Client: The target is ribosomal RNA small subunit methyltransferase D from Pseudomonadota: MRVKPSRIRIIAGKWRGRKLEVIDAPGLRPTQDRVRETLFNWIQQEIVGARCLDLFAGTGALGFEALSRDASEVIMVESDAKAVEYLKQHAELLKSENQMIQLADAMSWLKQGVKGFDIIFLDPPFKQGYIEKCCAIIKQESLLNTNGLVYIESEKNLEIPDGWHIKKQKNAGQVQSLLIELSQE

The starting design is a 66-residue minibinder: NELRERYGAPVFQRFLLQLNGDQRQRVRQMYREFLEENGLDPSFNFDSDEELYIEFIRQVIEYFQQ

Structure prediction before any mutation:
């Protein structure tokens, strides 16, 4: 018998305690509540008013948590059409207006060069080199606002690319959580 | 009540969507100042005090309306 994560829970903010139905799809991994708590504690003073990108949106756990905590806008990118349908249903149930849900490949979307993000969430499939590629594009195309942050969820022992500074780091089991910013110089 | 309707979460949500980058930074600074002025811990969140949430929203919106 397997655990049946049928819903994700919004942890804090205006939608605290709301539960959102998750799609049952192969390979889709919902972010654990504890991991989300850690992230949002790290960015508690940065999230109010922030413009965010959830590049591998999945269930929307990160993007909707950000909006619940008064992020000004979240762009949610997801390549699975069924997952996008669920994201739209979540927004409707929450009466949320500050999301932009994009059915697109994450790398293709990122290369379009949309700028002006205060926080970018990167929770891609593990061990496929997405973190390195995304960080390179974000830096090269100047996608972050001044003092902008990138959150990373990755496999253990991932090294961040040159030009980035780790602000926060935590390991839990085989998952590493990182909050990083561009190095000065 | 009338303050909730005027400065509640739905109003703030729509207000925030209209801001540019400099204005978002100002809102974040106002949030930090609000916590300090009210003697609140940086880990405080408004879930426990709707009246403070509404007051913060009022201060932000009125600041930008001048």

Where do they meet?

Consultant: All structures and binding outcomes here are computed predictions, not measurements. On binder helix 2, A9 rests against target K14, while F12, Q13, L16 and L17 cover target D70, S72, E73 and N98. Binder helix 3 runs along target Q45 to R51, with its R28 reaching target D118. The following loop meets target Q44, A12, G13 and R16, and helix 4 sets Y53 against target D70 and F56 against target V48.

Client: How is binding affected by A9→G with R28→M in the binder?

Consultant: Very negatively, in the prediction, with no reliable placement on the target. Glycine may weaken helix 2 and its packing on target K14, and methionine cannot keep the salt bridge to target D118. Either change could be responsible.

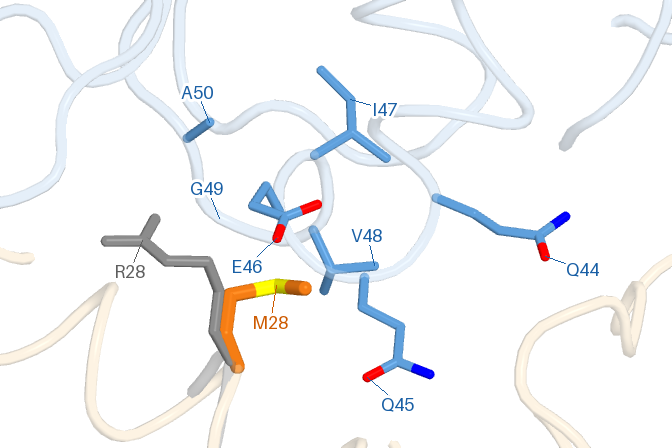
R28→M overlaid on the earlier pose near target E46 and V48, with the old side chain gray, the new one orange and target residues blue. The close-ups each come from a single predicted structure, whose polar contacts are dashed; the text counts only contacts that most of the models share.

Client: Do R14→E, L16→I and L17→K favour binding or disfavour it?

Consultant: They strongly disfavour predicted binding, leaving the pose uncertain. Binder R14 only grazes target E97, but L16 lies against target D70 and S72, and L17 against target E73 and N98. Disturbing that leucine pair is a plausible cause.

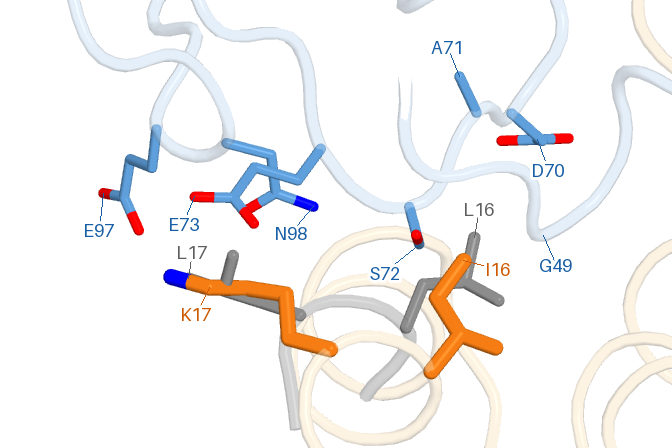
L16→I and L17→K beside target D70, S72, E73 and N98.

Client: Is binding preserved with Y31→L, S43→Y and N45→F?

Consultant: No, it's predicted to fall. Binder L31 keeps target V48 but gives up target Q45, and binder F56 leaves target V48. Those losses may outweigh the packing that the new aromatic rings add around target Q44 and R69.

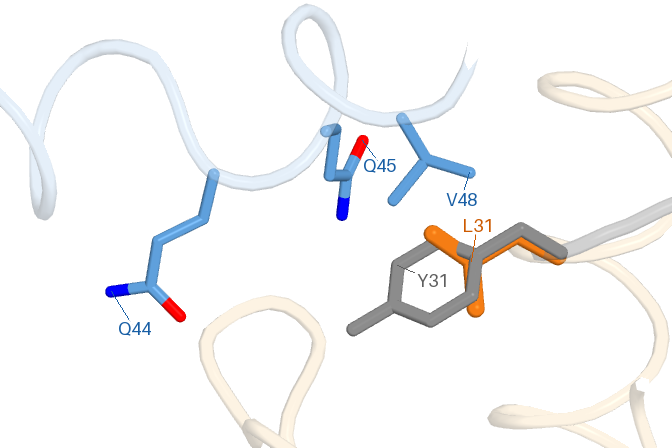
Y31→L near target Q44, Q45 and V48.

Client: Is the binder improved by Q13→E, L17→R and P42→Y?

Consultant: It appears not; modelled binding is about level. Binder E13 gains a salt bridge to target K14, R17 trades packing on target E73 for a bridge to target E97, and Y42 hydrogen-bonds to target Q44 and Q45. Such polar contacts may only repay the cost of displacing water.

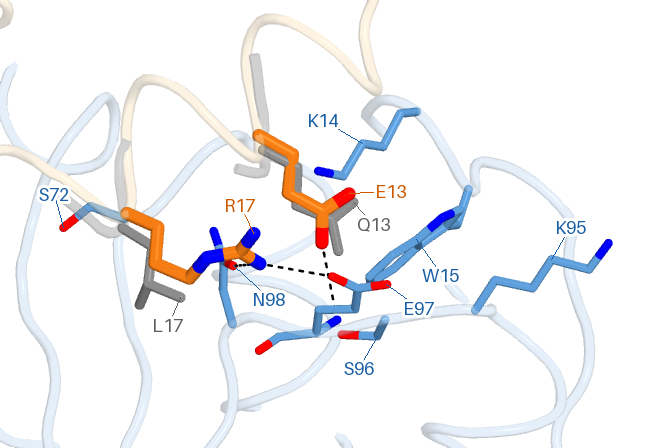
Q13→E and L17→R with target K14, E97 and N98.

Client: Could you say whether it attaches better after R14→A, F44→A and D47→S?

Consultant: No, it's expected to attach less well. Binder D47 fits against target A12 and R16 and hydrogen-bonds to the target G13 backbone, whereas serine merely brushes R16. That may matter, although losing binder F44 could also loosen the loop.

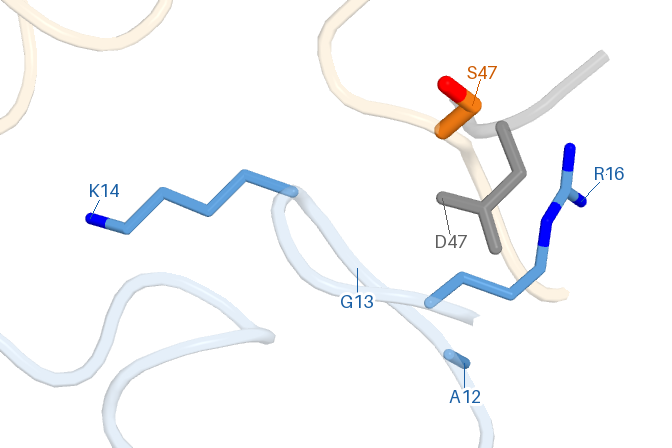
D47→S beside target A12, G13 and R16.

Client: How is binding affected by R28→Q?

Consultant: It isn't, really, in the prediction. The salt bridge to target D118 goes, but glutamine hydrogen-bonds to the target E46 backbone and rests on target G49. The bridge seems dispensable here.

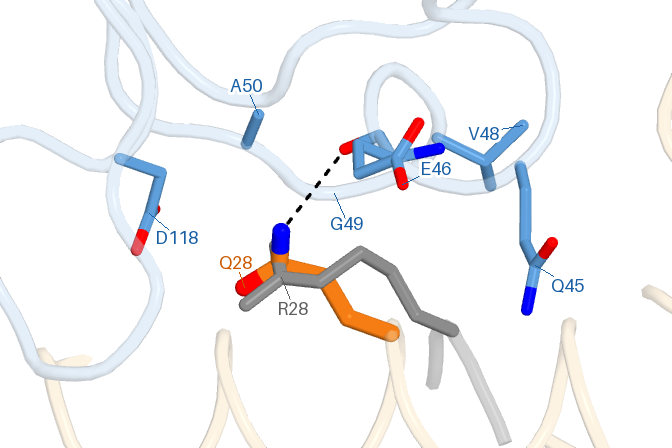
R28→Q among target E46, G49 and D118.

Client: Do R14→Y and L16→R favour binding or disfavour it?

Consultant: They disfavour it heavily in the model, which finds no dependable pose. Binder L16 fits against target D70 and S72. An arginine might seem a good partner for that aspartate, but its long, charged side chain may not fit the leucine's space. Position 14 hardly meets the target, making it the less likely cause. The starting design remains the current lead.

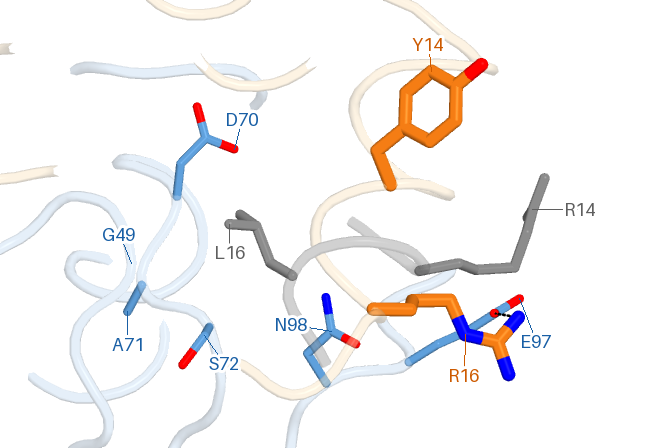
L16→R and R14→Y near target D70, S72, E97 and N98.

Client: Is binding preserved with S43→L and S48→V?

Consultant: Preserved and improved, by the prediction, and this design becomes the current lead. Neither new residue holds a steady target contact, and binder position 43 loses its backbone bond to target Q44. Hydrogen bonds shift elsewhere, including a new one from binder Q25 to target D118, so the benefit may come indirectly through loop shape.

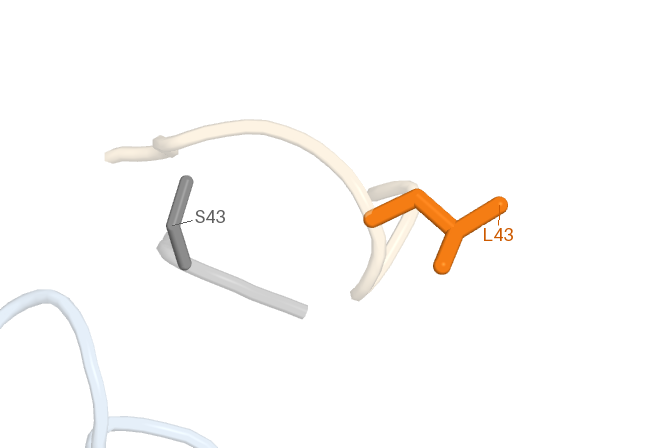
S43→L, with the old binder overlaid on the new pose and no target residue near enough to draw.

Client: Is this binder improved by N45→D?

Consultant: It appears not; computed binding stays much the same. The asparagine, in the binder's loop, skims target N41 and Q44. Aspartate hydrogen-bonds to N41 but approaches the negative target E37, and the effects may cancel. The change isn't kept.

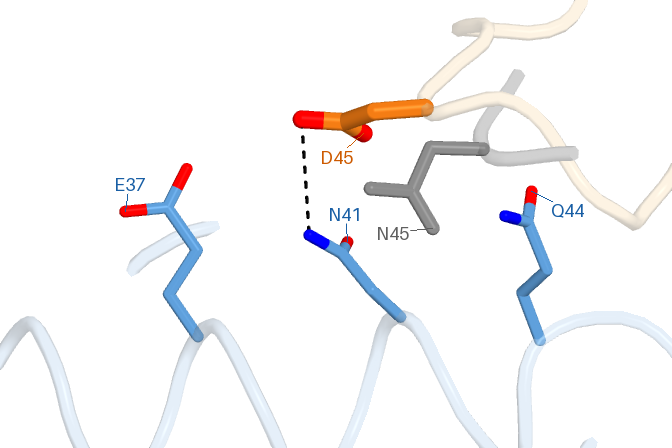
N45→D beside target E37, N41 and Q44.

Client: Could you say whether the binder attaches better after Y31→H?

Consultant: Yes, it's predicted to attach better, so H31 joins L43 and V48 in the current lead. Both rings rest on target V48 from helix 3, and the differences lie elsewhere. Binder Q13 gains a hydrogen bond to target K14 and binder L17 settles against target E73, while the bond from binder Q25 to target D118 goes. The smaller ring may let the helices seat more comfortably.

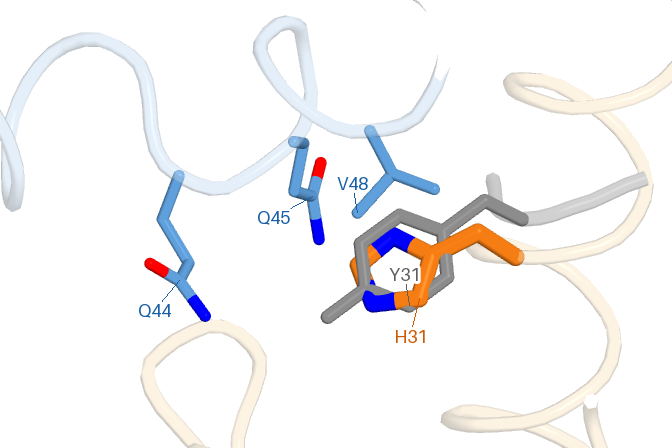
Y31→H next to target Q44, Q45 and V48.

Client: How is binding affected by F12→M, L16→Y and P42→G?

Consultant: Very negatively, as modelled, and the binder's position becomes uncertain. Binder F12 and L16 both cover target D70, so swapping one for a flexible chain and the other for a bulky ring may spoil a shared fit. Binder P42 only brushes target Q44 and Q45, but glycine could slacken the loop. This design can't separate those effects.

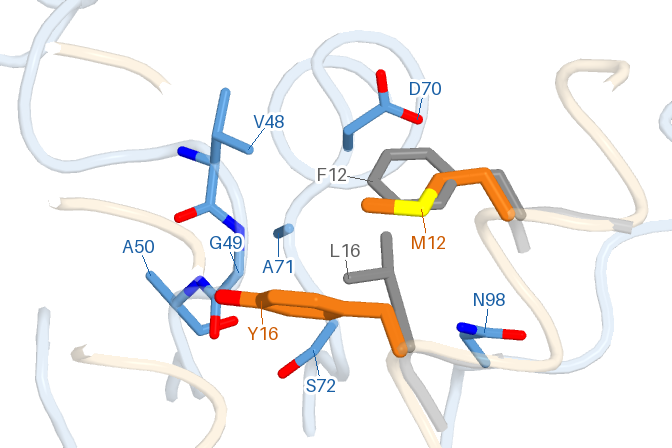
L16→Y and F12→M overlaid on the earlier pose near target V48, D70 and S72.

Client: With H31 now in place, does N45→D favour binding or disfavour it?

Consultant: It strongly disfavours predicted binding. The asparagine lightly touches target A12, Q44 and R69, and aspartate makes equally faint contact with target A12, G13 and Q44. Meanwhile binder D47 loses its hydrogen bond to the target G13 backbone. Two nearby aspartates may repel each other in this loop arrangement. The same change is neutral with tyrosine at 31, so the effect seems to depend on how the binder sits.

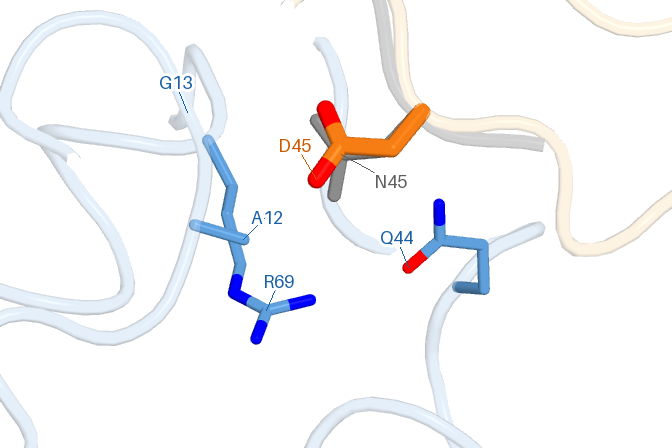
N45→D among target A12, G13, Q44 and R69.

Client: Is binding preserved in the L17→E design?

Consultant: No, it's predicted to drop sharply. Leucine lies against target E73 and N98, whereas glutamate scarcely reaches target S72, E97 and N98. With target E73 and E97 both close, a negative charge is probably repelled. That would fit with arginine being tolerated here in an earlier combination.

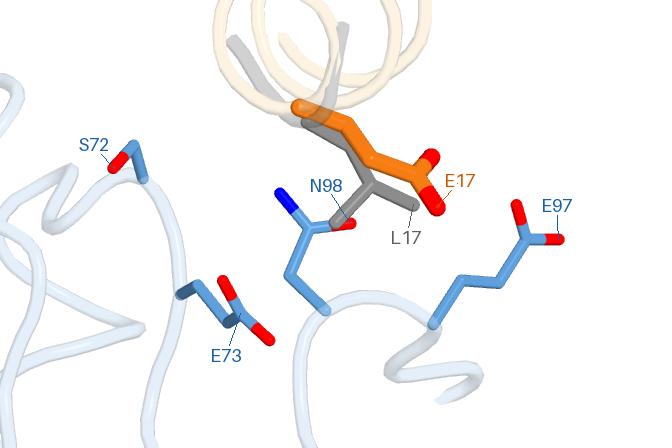
L17→E near target S72, E73, E97 and N98.

Client: Is the binder improved by A9→L with R24→H?

Consultant: It appears not; modelled binding is far worse, with no trustworthy pose. Binder A9 sits against target K14, where leucine may be too large. Binder R24 stretches from helix 3 across target G49, R51 and S72, and histidine lacks that reach. Either loss of fit could explain it.

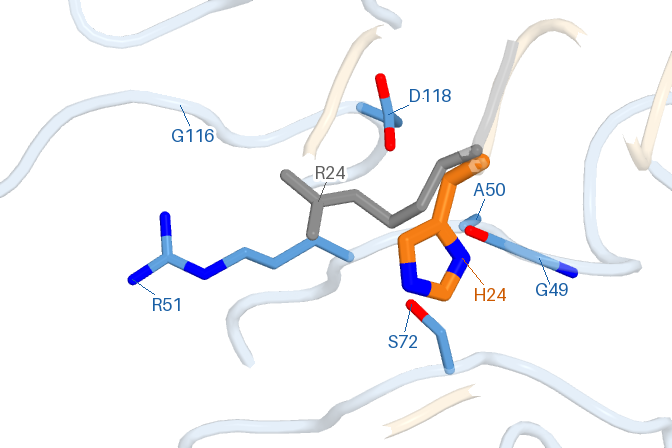
R24→H overlaid on the earlier pose near target G49, R51, S72 and D118.

Client: Could you say whether it attaches better after R24→Y alone?

Consultant: No, it's expected to attach much less well, and again it can't be placed reliably. This single change shows that position 24 matters in the predictions. Removing a positive charge from beside target R51 might look helpful, but a rigid ring probably cannot follow the surface over target G49 and S72 as the flexible arginine does.

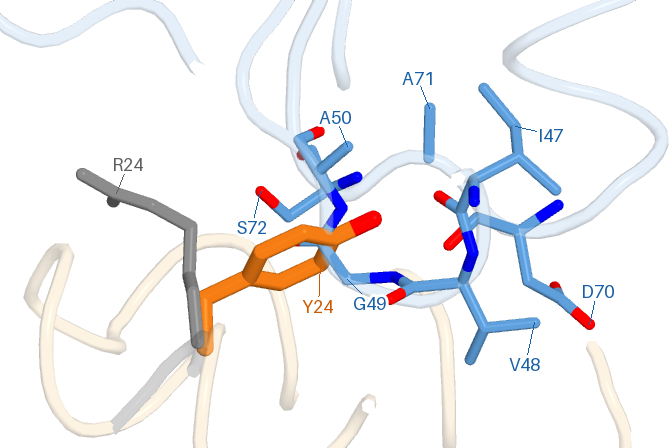
R24→Y overlaid on the earlier pose beside target G49, A50, D70 and S72.

Client: How is binding affected by Q13→A, D47→G and Q65→N?

Consultant: Hardly at all, in the prediction, so the current lead stays. Binder A13 keeps the backbone bond to target N98 but loses the hydrogen bonds to target K14 and K95. Binder G47 gives up the salt bridge to target R16 and the bond to target G13. Binder N45 then engages target A12 and G13, which may compensate. Position 65, on helix 4, has no lasting contact either way.

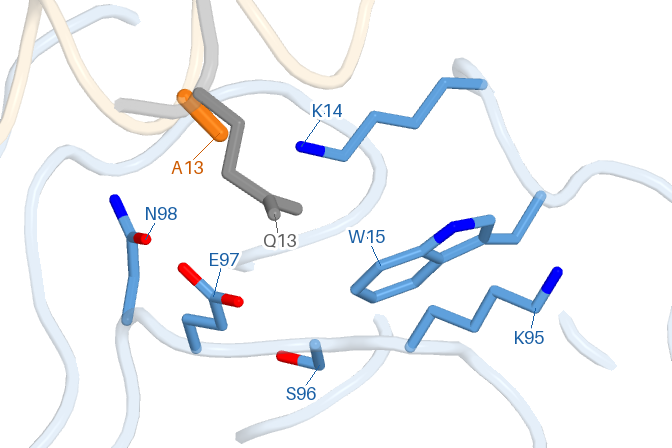
Q13→A near target K14, K95 and N98.

Client: Do V27→T and N45→E favour binding or disfavour it?

Consultant: They disfavour it greatly, as computed. Binder position 27 only grazes target V48 with either residue, and E45 just brushes target A12. Elsewhere, binder D47 loses its packing on target G13 and binder L17 leaves target E73. A second acid near D47 may again unsettle the loop, though a polar threonine could also disturb helix 3.

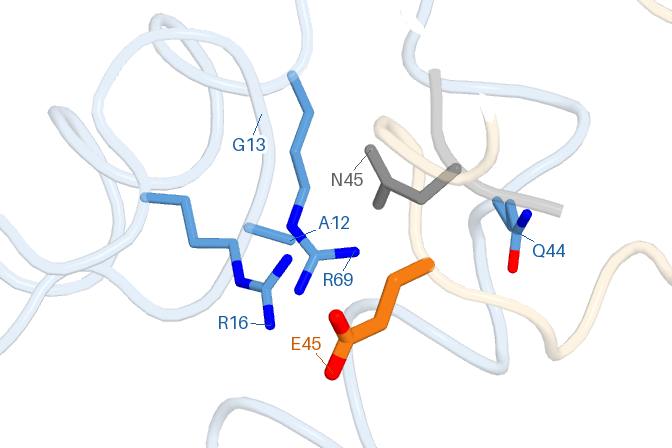
N45→E with target A12, G13, R16, Q44 and R69.

Client: Is binding preserved with Q13→S, N45→D and D47→G?

Consultant: Preserved and improved, in the prediction, and all three changes enter the current lead. Binder S13 keeps the hydrogen bonds to target K14 and N98. Binder D45 now rests on target A12, bonds to the target G13 backbone and forms a salt bridge with target R16, taking over the role of D47. Binder V48 also comes against target R16. Glycine at 47 may remove a competing charge and let the loop turn to present D45, although no change is isolated here.

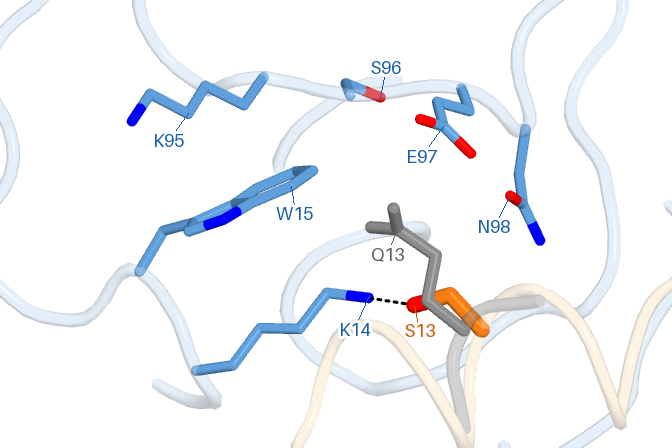
Q13→S beside target K14, K95 and N98.

Client: Which design is best overall?

Consultant: That last one, which carries Q13→S, Y31→H, S43→L, N45→D, D47→G and S48→V. It is predicted to bind far better than the starting design, and its interface is modelled with confidence. Its sequence is: NELRERYGAPVFSRFLLQLNGDQRQRVRQMHREFLEENGLDPLFDFGVDEELYIEFIRQVIEYFQQ

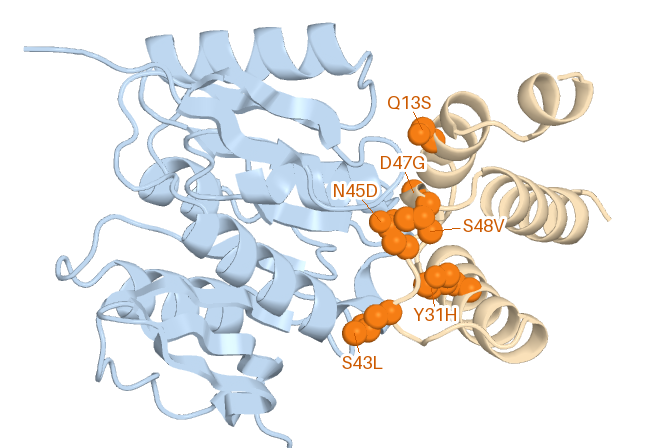
The whole final complex, with the target pale blue, the binder pale orange and the side chains that differ from the start as orange spheres.

Client: What does this target want from a binder?

Consultant: On binder helix 2, the predictions favour A9 against target K14, the hydrophobic F12 and L16 over target D70 and S72, and L17 against target E73. Every design that alters position 9, 12 or 16 loses its pose, though always alongside other changes. Position 13 is more forgiving, perhaps because its bond to target N98 uses the backbone, and serine is enough to reach target K14. Binder Y53, never varied, adds a hydrogen bond to target D70 from helix 4.

On helix 3, they favour arginine at 24, which in the final design bonds to the target G49 backbone and bridges to target D118. Position 28 accepts arginine or glutamine, and histidine does better than tyrosine at 31, against target V48. In the loop, they favour hydrophobic residues at 43 and 48, which end up against target N41 and Q44 and target R16 respectively, and one aspartate facing target G13 and R16, best seen at 45 with glycine at 47.

The predictions argue against an acid at binder position 17, a ring at 24 and reshaping the side chain at 16. Once H31 is present, they also argue against acids at both 45 and 47.